Student: The target is a DUF393 domain-containing protein from Pseudomonadota.

Target sequence: MITVYYDGICSLCSREIAHYKKIAPPNIIRWVDVNKDTSELSNYGINQIDALKYLHVIDQSGQIKIGADAFELIWSLLPRWKFLSIIIRVPIVKYFAKYAYTFFANKRFSKAQHCQILLKSN

Starting antibody Fv: VH: QVQLVQSGAEVKKPGASVKVSCKASGYTFSVDDIEWVRQAPRQGLEWMGEISPFTGRTRLNQKFKDRVTMTRDTSTSTVYMELSSLRSEDTAVYYCARYDETYYEDYWGQGTLVTVSS VL: DIVMTQTPLSLSVTPGQPASISCRSSQSLLISGGNAYLYWYLHKPGQPPQLLIYENSNLASGVPDRFSGSGSGTDFTLKISRVEAEDVGVYYCMQDFRGQKTFGGGTKVEIK

Predicted structure:
């Protein structure tokens, strides 16, 4: 079983996660909204701000996958999405996917009101 | 079928501790958090905290943080809530509960009456 | 902590008539699109509590469609379109935001 830490307020993120929850086989993915619960993040050295900025996934061995690597792992477990995990594993594709993901994640984070409020309170 | 079965009613004196068990069956124990909720006589519901059976990590109500300990035993599919330094206002029915995020349903234990009397 | 305030404290309803219960939070619980970190529970006499509404507006599994939830970021309403005898009990709102769950004070619903 893997664990996915996601931003439930982000409408783009939460819609995608809601779809994955619907199609995922039972008992293989545990979903944690970091706006509800941050108590587990310290086990992995993850702070809430980073978890709001980038998708974080803990694999079956306890290793952290972030951003594009997190999506690759999730897609590999979803029957209708497995082909995306195969495509993104190509080294050139993964390089550009990581770059693109980081750019859009940072931009989304800078525009998200709930994230900016949290930054000010820290 | 999903079941949460709690330990039986207890009578305790002030200053003692009580440990309530909640045994889960009919699903994969590690999937969802187990919550503890209590209700004192003629009072509303009060959240005590929750435990992840997967990680063992807890979220505790700050009101009880110093007096509540939650643990789990994965070999028996059981969670425990221990409340120390009991007071008369801790007299309540204590429930364990699980929310299934896949099917959007909850499952509750039958409740455990804890009575604290001098 | 986020304080949840419920009104009314009690409600006596003629069978078949609508009922409406209000819940107000001290902070915004808004997610998106009418969803929020807000839940409605019913505690019937002699039974454990049960979930009615999750994330403000979504019916829990097995809950009749005469129940509905709505609201904004701080003001929420549970509606029962036609109250039945089996709906008697105490209704609670609950929030699950920022690490601390809190319940409203409860609204007792009785049949007249």
């Amino acid at each position: 079983m893997i664990t996915v830490y996601y931003d439930g307020i982000c409408s783009l993120c939460s819609r995608e996660i809601a779809h994955y929850k619907k199609i995922a086989p039972p008992n293989i993915i545990r979903w944690v909204d970091v706006n509800k619960d941050t108590s587990e993040l310290s086990n992995y050295g993850i702070n809430q701000i980073d978890a709001l900025k980038y998708l974080h996934v803990i694999d079956q061995s306890g290793q952290i996958k972030i951003g594009a690597d997190a999506f690759e792992l999730i897609w590999s477990l979803l029957p209708r999405w497995k082909f995306l995990s195969i495509i993104i594993r190509v080294p050139i594709v993964k390089y550009f996917a990581k770059y693109a993901y980081t750019f859009f994640a940072n931009k989304r984070f800078s525009k998200a009101q709930h994230c900016q409020i949290l930054l000010k309170s820290n | 079928q999903v079941q949460l079965v709690q330990s039986g009613a207890e009578v305790k004196k002030p200053g003692a501790s009580v440990k309530v068990s909640c045994k889960a069956s009919g699903y994969t124990f590690s999937v969802d958090d187990i919550e503890w909720v209590r209700q004192a006589p003629r009072q509303g519901l009060e959240w005590m905290g929750e435990i992840s059976p997967f990680t063992g990590r807890t979220r505790l109500n700050q009101k009880f943080k110093d007096r509540v300990t939650m643990t789990r035993d994965t070999s028996t599919s059981t969670v425990y809530m221990e409340l120390s330094s009991l007071r008369s206002e801790d007299t309540a029915v204590y429930y364990c509960a699980r929310y299934d995020e896949t099917y959007y349903e909850d499952y509750w234990g039958q409740g455990t009456l804890v009575t604290v009397s001098s | 902590d986020i304080v949840m305030t419920q009104t009314p404290l009690s409600l006596s309803v003629t069978p078949g008539q609508p009922a409406s219960i209000s819940c107000r939070s001290s902070q915004s619980l808004l997610i998106s699109g009418g969803n929020a970190y807000l839940y409605w529970y019913l505690h019937k006499p002699g039974q454990p509590p049960q979930l009615l509404i999750y994330e403000n507006s979504n019916l829990a599994s097995g809950v009749p469609d005469r129940f509905s939830g709505s609201g904004s970021g701080t003001d929420f309403t549970l509606k029962i379109s036609r109250v039945e005898a089996e709906d008697v009990g105490v209704y609670y709102c609950m929030q699950d935001f920022r690490g601390q769950k809190t319940f409203g004070g409860g609204t007792k619903v009785e049949i007249k």

Tutor: All structures and binding effects here are computed predictions, not experimental findings.

Student: Numbering each chain sequentially, is VH Ser52Tyr + VH Arg59Met + VL Asp96Tyr favourable for binding?

Tutor: Very unfavourable, in the prediction. VH Arg59 forms a salt bridge with target Asp37, and VL Asp96 another with target Lys36. Both charges go, while a ring replaces the small VH Ser52. The variant has no reliable pose, and the three effects cannot be separated.

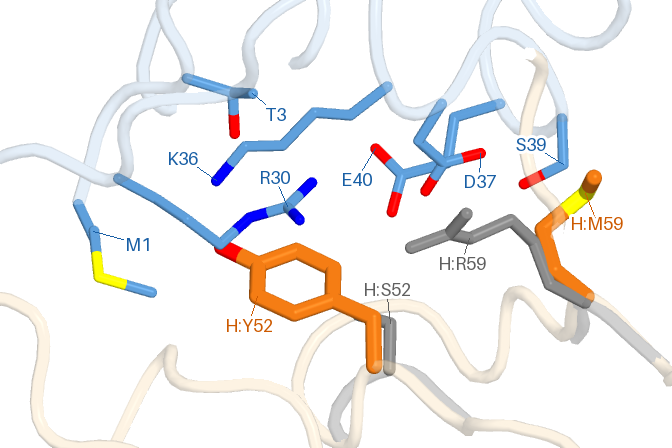
VH Arg59Met + VH Ser52Tyr overlaid on the starting pose, with old side chains gray, new ones orange and target residues, including Arg30, Asp37 and Glu40, blue. Here and below, any dashes link polar atoms that lie close in one sampled model; the discussion ignores those that don't recur across predictions.

Student: In what direction, if any, does VH Val31Asp move binding?

Tutor: Downward, as modelled. The valine rests against target Asn27, where a charge may be costly to bury, though the variant's placement is uncertain. The starting design remains our template, the best so far.

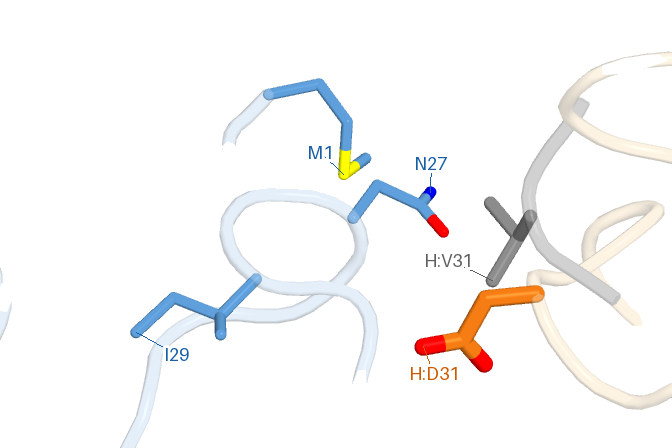
VH Val31Asp with target Met1, Asn27 and Ile29.

Student: Does VL Ser32Tyr weaken or strengthen the grip?

Tutor: It greatly weakens the predicted grip. The serine only grazes target Ser11 and Ser14. A ring may not fit there, but no dependable pose confirms that.

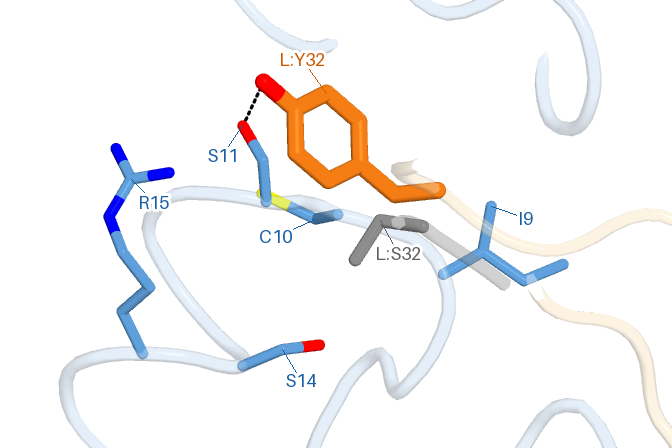
VL Ser32Tyr with target Ile9, Ser11 and Ser14.

Student: Is binding enhanced by VH Arg57Ser?

Tutor: Yes, predicted binding is enhanced. Arginine hydrogen-bonds to the target's Ser39 backbone and Ser42, and lies against Glu40 and Asn43. Serine gives up those bonds, keeps the Glu40 contact and hydrogen-bonds to Asn43. A short polar group seems to suit this helical patch, and the variant becomes the template.

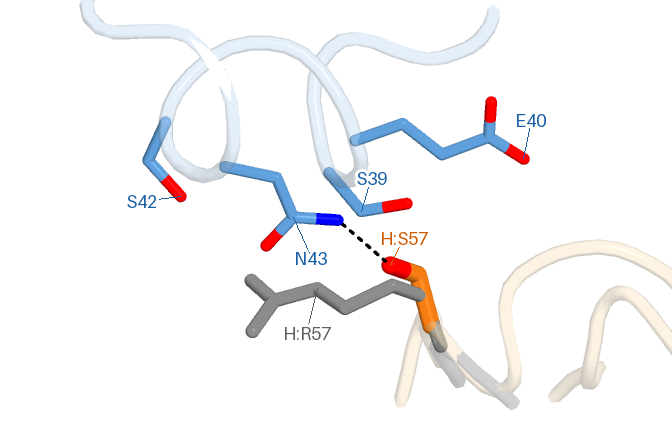
VH Arg57Ser with target Ser39, Glu40, Ser42 and Asn43.

Student: Does VH Phe54Gln + VH Arg59Thr + VL Tyr37Thr let the binder engage more strongly?

Tutor: No, far less strongly in the model, with no settled pose. VH Phe54 covers target Met1 and Arg30, while VL Tyr37 touches target Ile9, Asp33, Asn35 and Lys36. Losing either ring, or the salt bridge from VH Arg59, could contribute.

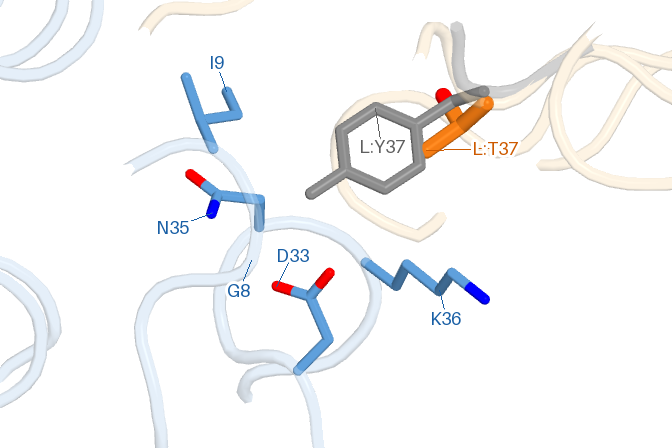
VL Tyr37Thr overlaid on the template pose, with target Ile9, Asp33, Asn35 and Lys36.

Student: Does VH Phe54His leave binding intact?

Tutor: No, it severely impairs predicted binding. Histidine is smaller and more polar, so it probably covers the nonpolar parts of target Met1 and Arg30 less well. That is an inference, since the variant cannot be placed reliably.

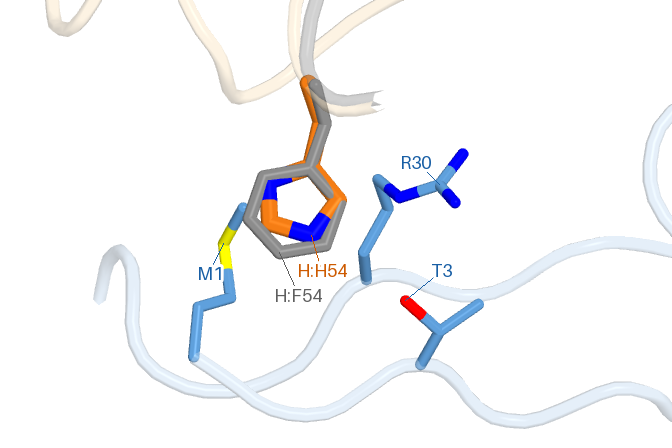
VH Phe54His overlaid on the template pose, with target Met1, Thr3 and Arg30.

Student: Is VH Arg59Tyr + VL Tyr37Met + VL Asp96Trp favourable or unfavourable?

Tutor: The prediction is strongly unfavourable, and the pose unresolved. Tyrosine lacks arginine's charge for target Asp37, methionine cannot reproduce VL Tyr37's hydrogen bonds to target Asp33 and Asn35, and tryptophan adds bulk beside target Lys36. Any of these might matter.

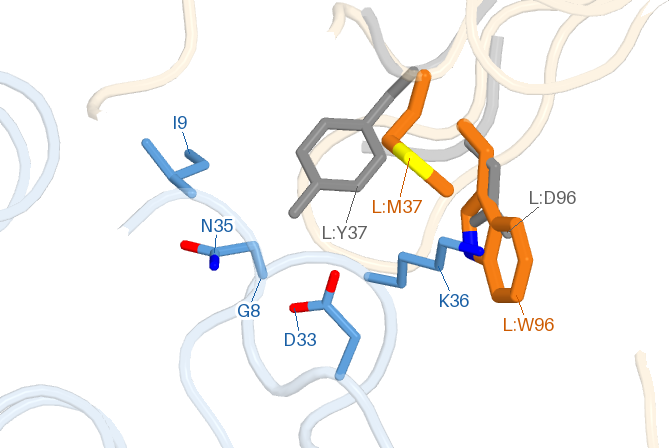
VL Tyr37Met + VL Asp96Trp overlaid on the template pose, with target Asp33, Asn35 and Lys36.

Student: Which way does VH Phe54Tyr + VL Tyr37Ile + VL Phe97Gln move binding?

Tutor: Steeply downward, as computed. VL Tyr37 and VL Phe97 both lean on target Ile9 and Asn35, so this step removes two rings from one patch. It also adds a hydroxyl at VH 54. Without a trustworthy pose, the cause stays open.

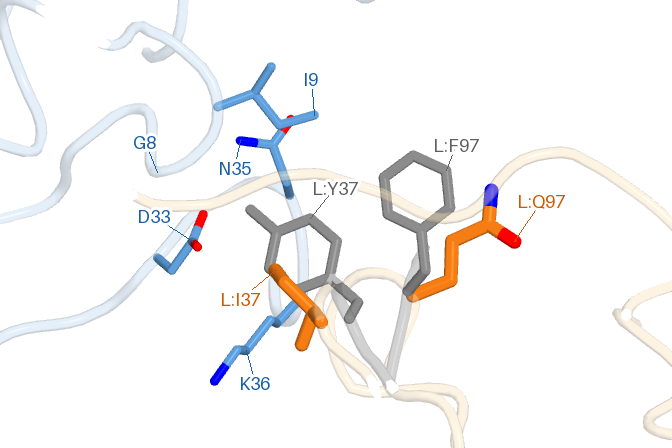
VL Tyr37Ile + VL Phe97Gln overlaid on the template pose, with target Ile9, Asp33 and Asn35.

Student: Does VL Ile31Leu tighten or loosen the grip?

Tutor: Neither, the predicted grip is essentially unchanged. Isoleucine only brushes target Gly8 and Ile9, and leucine makes no lasting contact, so little seems to be at stake. The template keeps isoleucine.

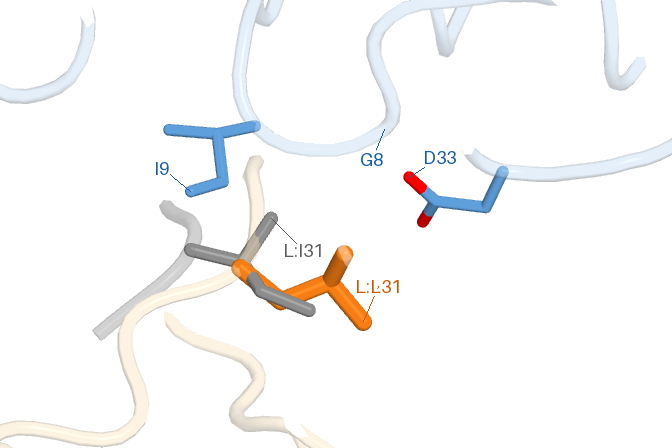
VL Ile31Leu with target Gly8, Ile9 and Asp33.

Student: Does VH Thr55Ser + VL Tyr37Arg + VL Phe97Leu enhance binding?

Tutor: No, modelled binding is much diminished, and no clear pose emerges. Serine could in principle keep threonine's hydrogen bond to target Glu40. The two rings lost beside target Ile9 are likelier causes, though this step isolates neither.

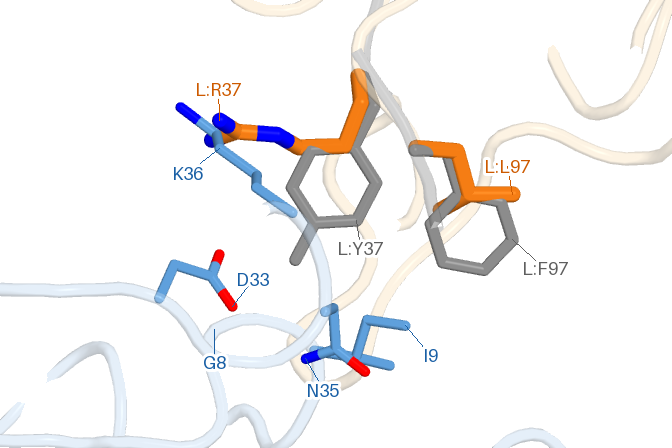
VL Tyr37Arg + VL Phe97Leu overlaid on the template pose, with target Ile9, Asn35 and Lys36.

Student: With VH Asp33Ser + VH Ser57Glu + VH Arg59Phe, does the binder engage more strongly?

Tutor: No, it is expected to engage far less strongly. The pose is uncertain, but this step puts an acid beside target Glu40 and removes the partner of target Asp37, both plausibly costly on an acidic surface. The effect of VH Asp33Ser is mixed in with these.

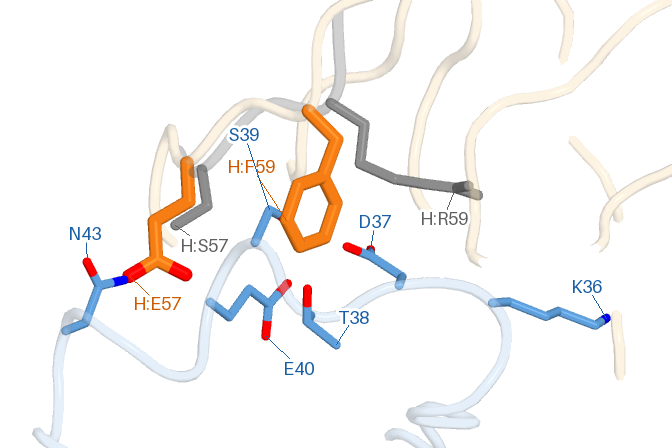
VH Arg59Phe + VH Ser57Glu overlaid on the template pose, with target Asp37, Glu40 and Asn43.

Student: Does binding stay intact with VH Asp33Asn alone?

Tutor: No, predicted binding is badly impaired, with no convincing pose. VH Asp33 sits near target Asp37 and Glu40, so neutralising it might have eased repulsion. The template's contacts do not explain this result.

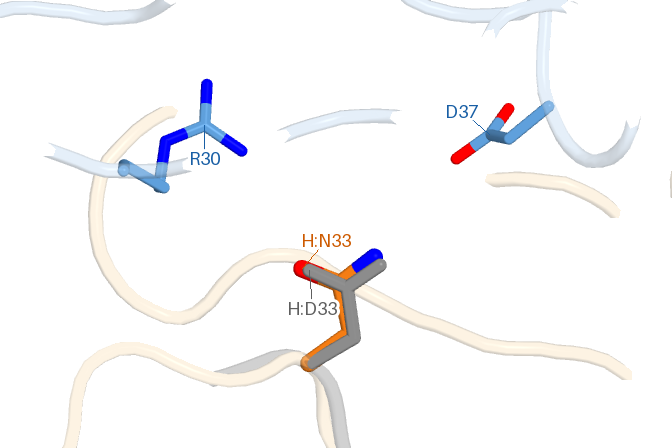
VH Asp33Asn overlaid on the template pose, with target Arg30 and Asp37.

Student: Is VH Thr55Arg + VL Asp96Trp + VL Arg98Tyr favourable?

Tutor: Unfavourable, in the model. VH 55 trades its hydrogen bond to target Glu40 for one to Tyr44. VL 96 still touches target Lys36, and VL 98 keeps its backbone bond to target Asn35. VH CDR3 gains contacts with target Lys21, but VH Ser57 lets go of target Glu40 and Asn43, and VH Thr28 loses its bond to target Asn27. The losses apparently outweigh the gains.

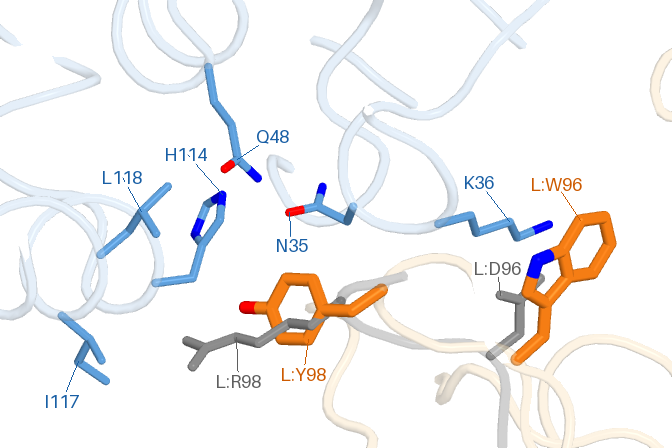
VL Arg98Tyr + VL Asp96Trp with target Asn35, Lys36 and His114.

Student: In what direction does VH Thr28Asn + VL Arg98Val + VL Lys101Arg move binding?

Tutor: Upward, by prediction, making this the template. VH 28 still touches target Asn27 and now hydrogen-bonds to its backbone. VL Val98 preserves the backbone-to-backbone bond with target Asn35, and VL 101 has no persistent target contact either way.

Elsewhere, VH Asp33 gains a salt bridge to target Arg30, and VH Thr55 loses its bond to target Glu40. At target Lys21, VH Glu101 swaps a salt bridge for a backbone hydrogen bond, and VH Thr102 makes contact. No single mutation can take the credit.

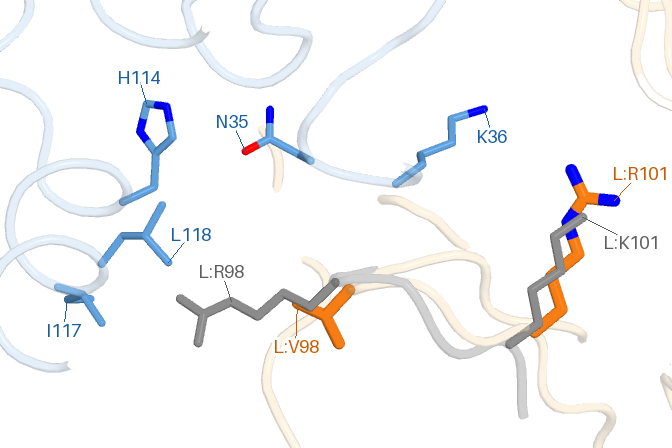
VL Arg98Val + VL Lys101Arg with target Asn35, Lys36, Ile117 and Leu118.

Student: Does VH Thr102Gln weaken or strengthen the grip?

Tutor: It strengthens the predicted grip and joins the template. Threonine in this CDR3 position simply rests on target Lys21. Glutamine keeps that contact, adds target Trp31 and hydrogen-bonds to the target backbone at Lys21 and Ala24, probably because its amide reaches farther. VH Thr55 also regains its bond to target Glu40, and VH Asn28 and Ser30 add contacts, though VL Tyr39 loses its bond to target Lys36.

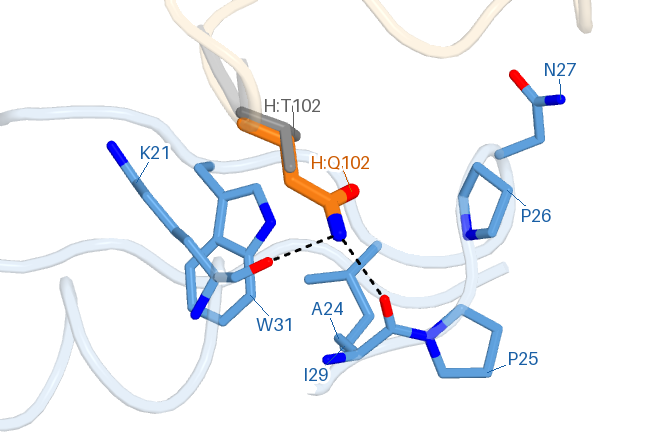
VH Thr102Gln with target Lys21, Ala24 and Trp31.

Student: Is binding enhanced by VL Tyr37Phe?

Tutor: No, computed binding is sharply diminished. The ring still meets target Ile9 and Lys36, but loses the hydrogen bond to target Asp33 and its packing against Asp33 and Asn35. VL Phe97 also slips off target Asn35, and VH Thr55's bond to target Glu40 disappears. The hydroxyl appears to seat the ring against this target loop.

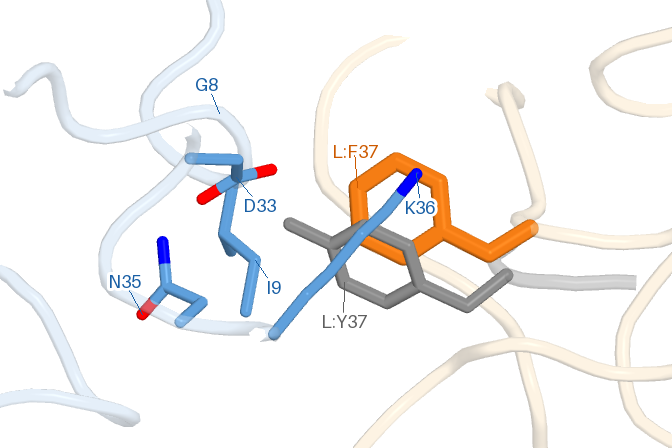
VL Tyr37Phe with target Ile9, Asp33, Asn35 and Lys36.

Student: Does VH Asn28Met + VH Val31Tyr + VH Ser52Trp let the binder engage more strongly?

Tutor: No, far less strongly, as predicted. Methionine lacks the amide that VH Asn28 offers target Asn27, and bulky rings replace VH Val31, beside target Met1, and VH Ser52, which now hydrogen-bonds to target Arg30 and Glu40. Crowding and lost bonds are plausible, but there is no firm pose to check.

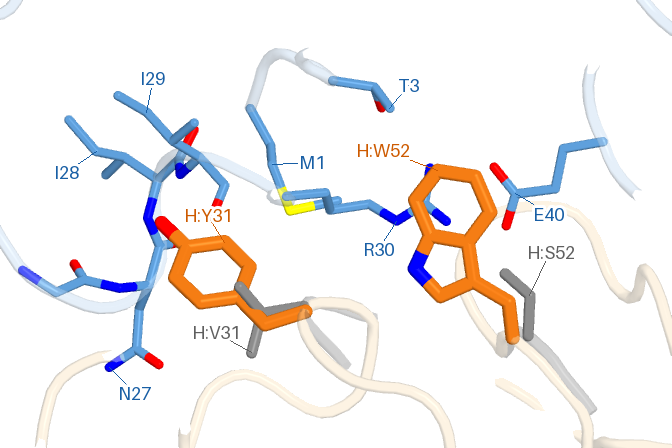
VH Val31Tyr + VH Ser52Trp overlaid on the template pose, with target Met1, Asn27, Arg30 and Glu40.

Student: Which design is best overall?

Tutor: The one carrying VH Thr28Asn + VH Arg57Ser + VH Thr102Gln + VL Arg98Val + VL Lys101Arg. It is predicted to bind far better than the start, with a confidently modelled interface.

Final sequence: VH: QVQLVQSGAEVKKPGASVKVSCKASGYNFSVDDIEWVRQAPRQGLEWMGEISPFTGSTRLNQKFKDRVTMTRDTSTSTVYMELSSLRSEDTAVYYCARYDEQYYEDYWGQGTLVTVSS VL: DIVMTQTPLSLSVTPGQPASISCRSSQSLLISGGNAYLYWYLHKPGQPPQLLIYENSNLASGVPDRFSGSGSGTDFTLKISRVEAEDVGVYYCMQDFVGQRTFGGGTKVEIK

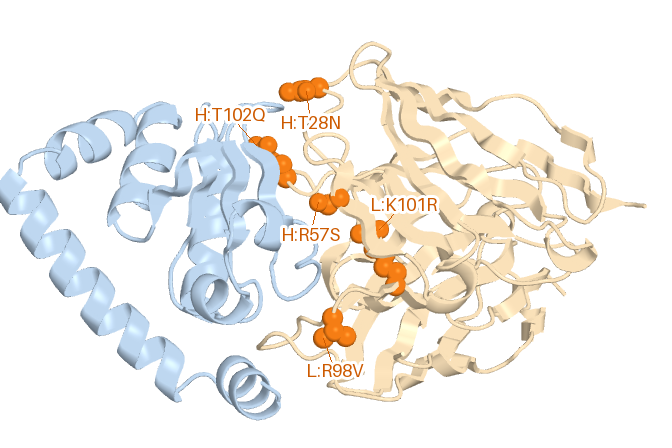
The final complex, with the target pale blue, the binder pale orange and side chains that differ from the start as orange spheres.

Student: What does this target want from a binder?

Tutor: Single mutations give the clearest lessons. The predictions favour tyrosine at VL 37, with its hydroxyl on target Asp33, and phenylalanine at VH 54 against target Met1 and Arg30. They prefer a short serine at VH 57 beside target Asn43, and a longer glutamine at VH 102 to reach the target backbone. VH Asp33 is worth keeping despite its acidic neighbours.

Combined mutations suggest, less firmly, keeping VH Arg59 and VL Asp96 opposite target Asp37 and Lys36, a ring at VL 97 and a small polar residue at VH 52. VL 98 bonds through its backbone and seems freer to vary. The predictions argue against an acid at VH 31, a bulky ring at VL 32, and even such modest swaps as VH Asp33Asn, VH Phe54His and VL Tyr37Phe.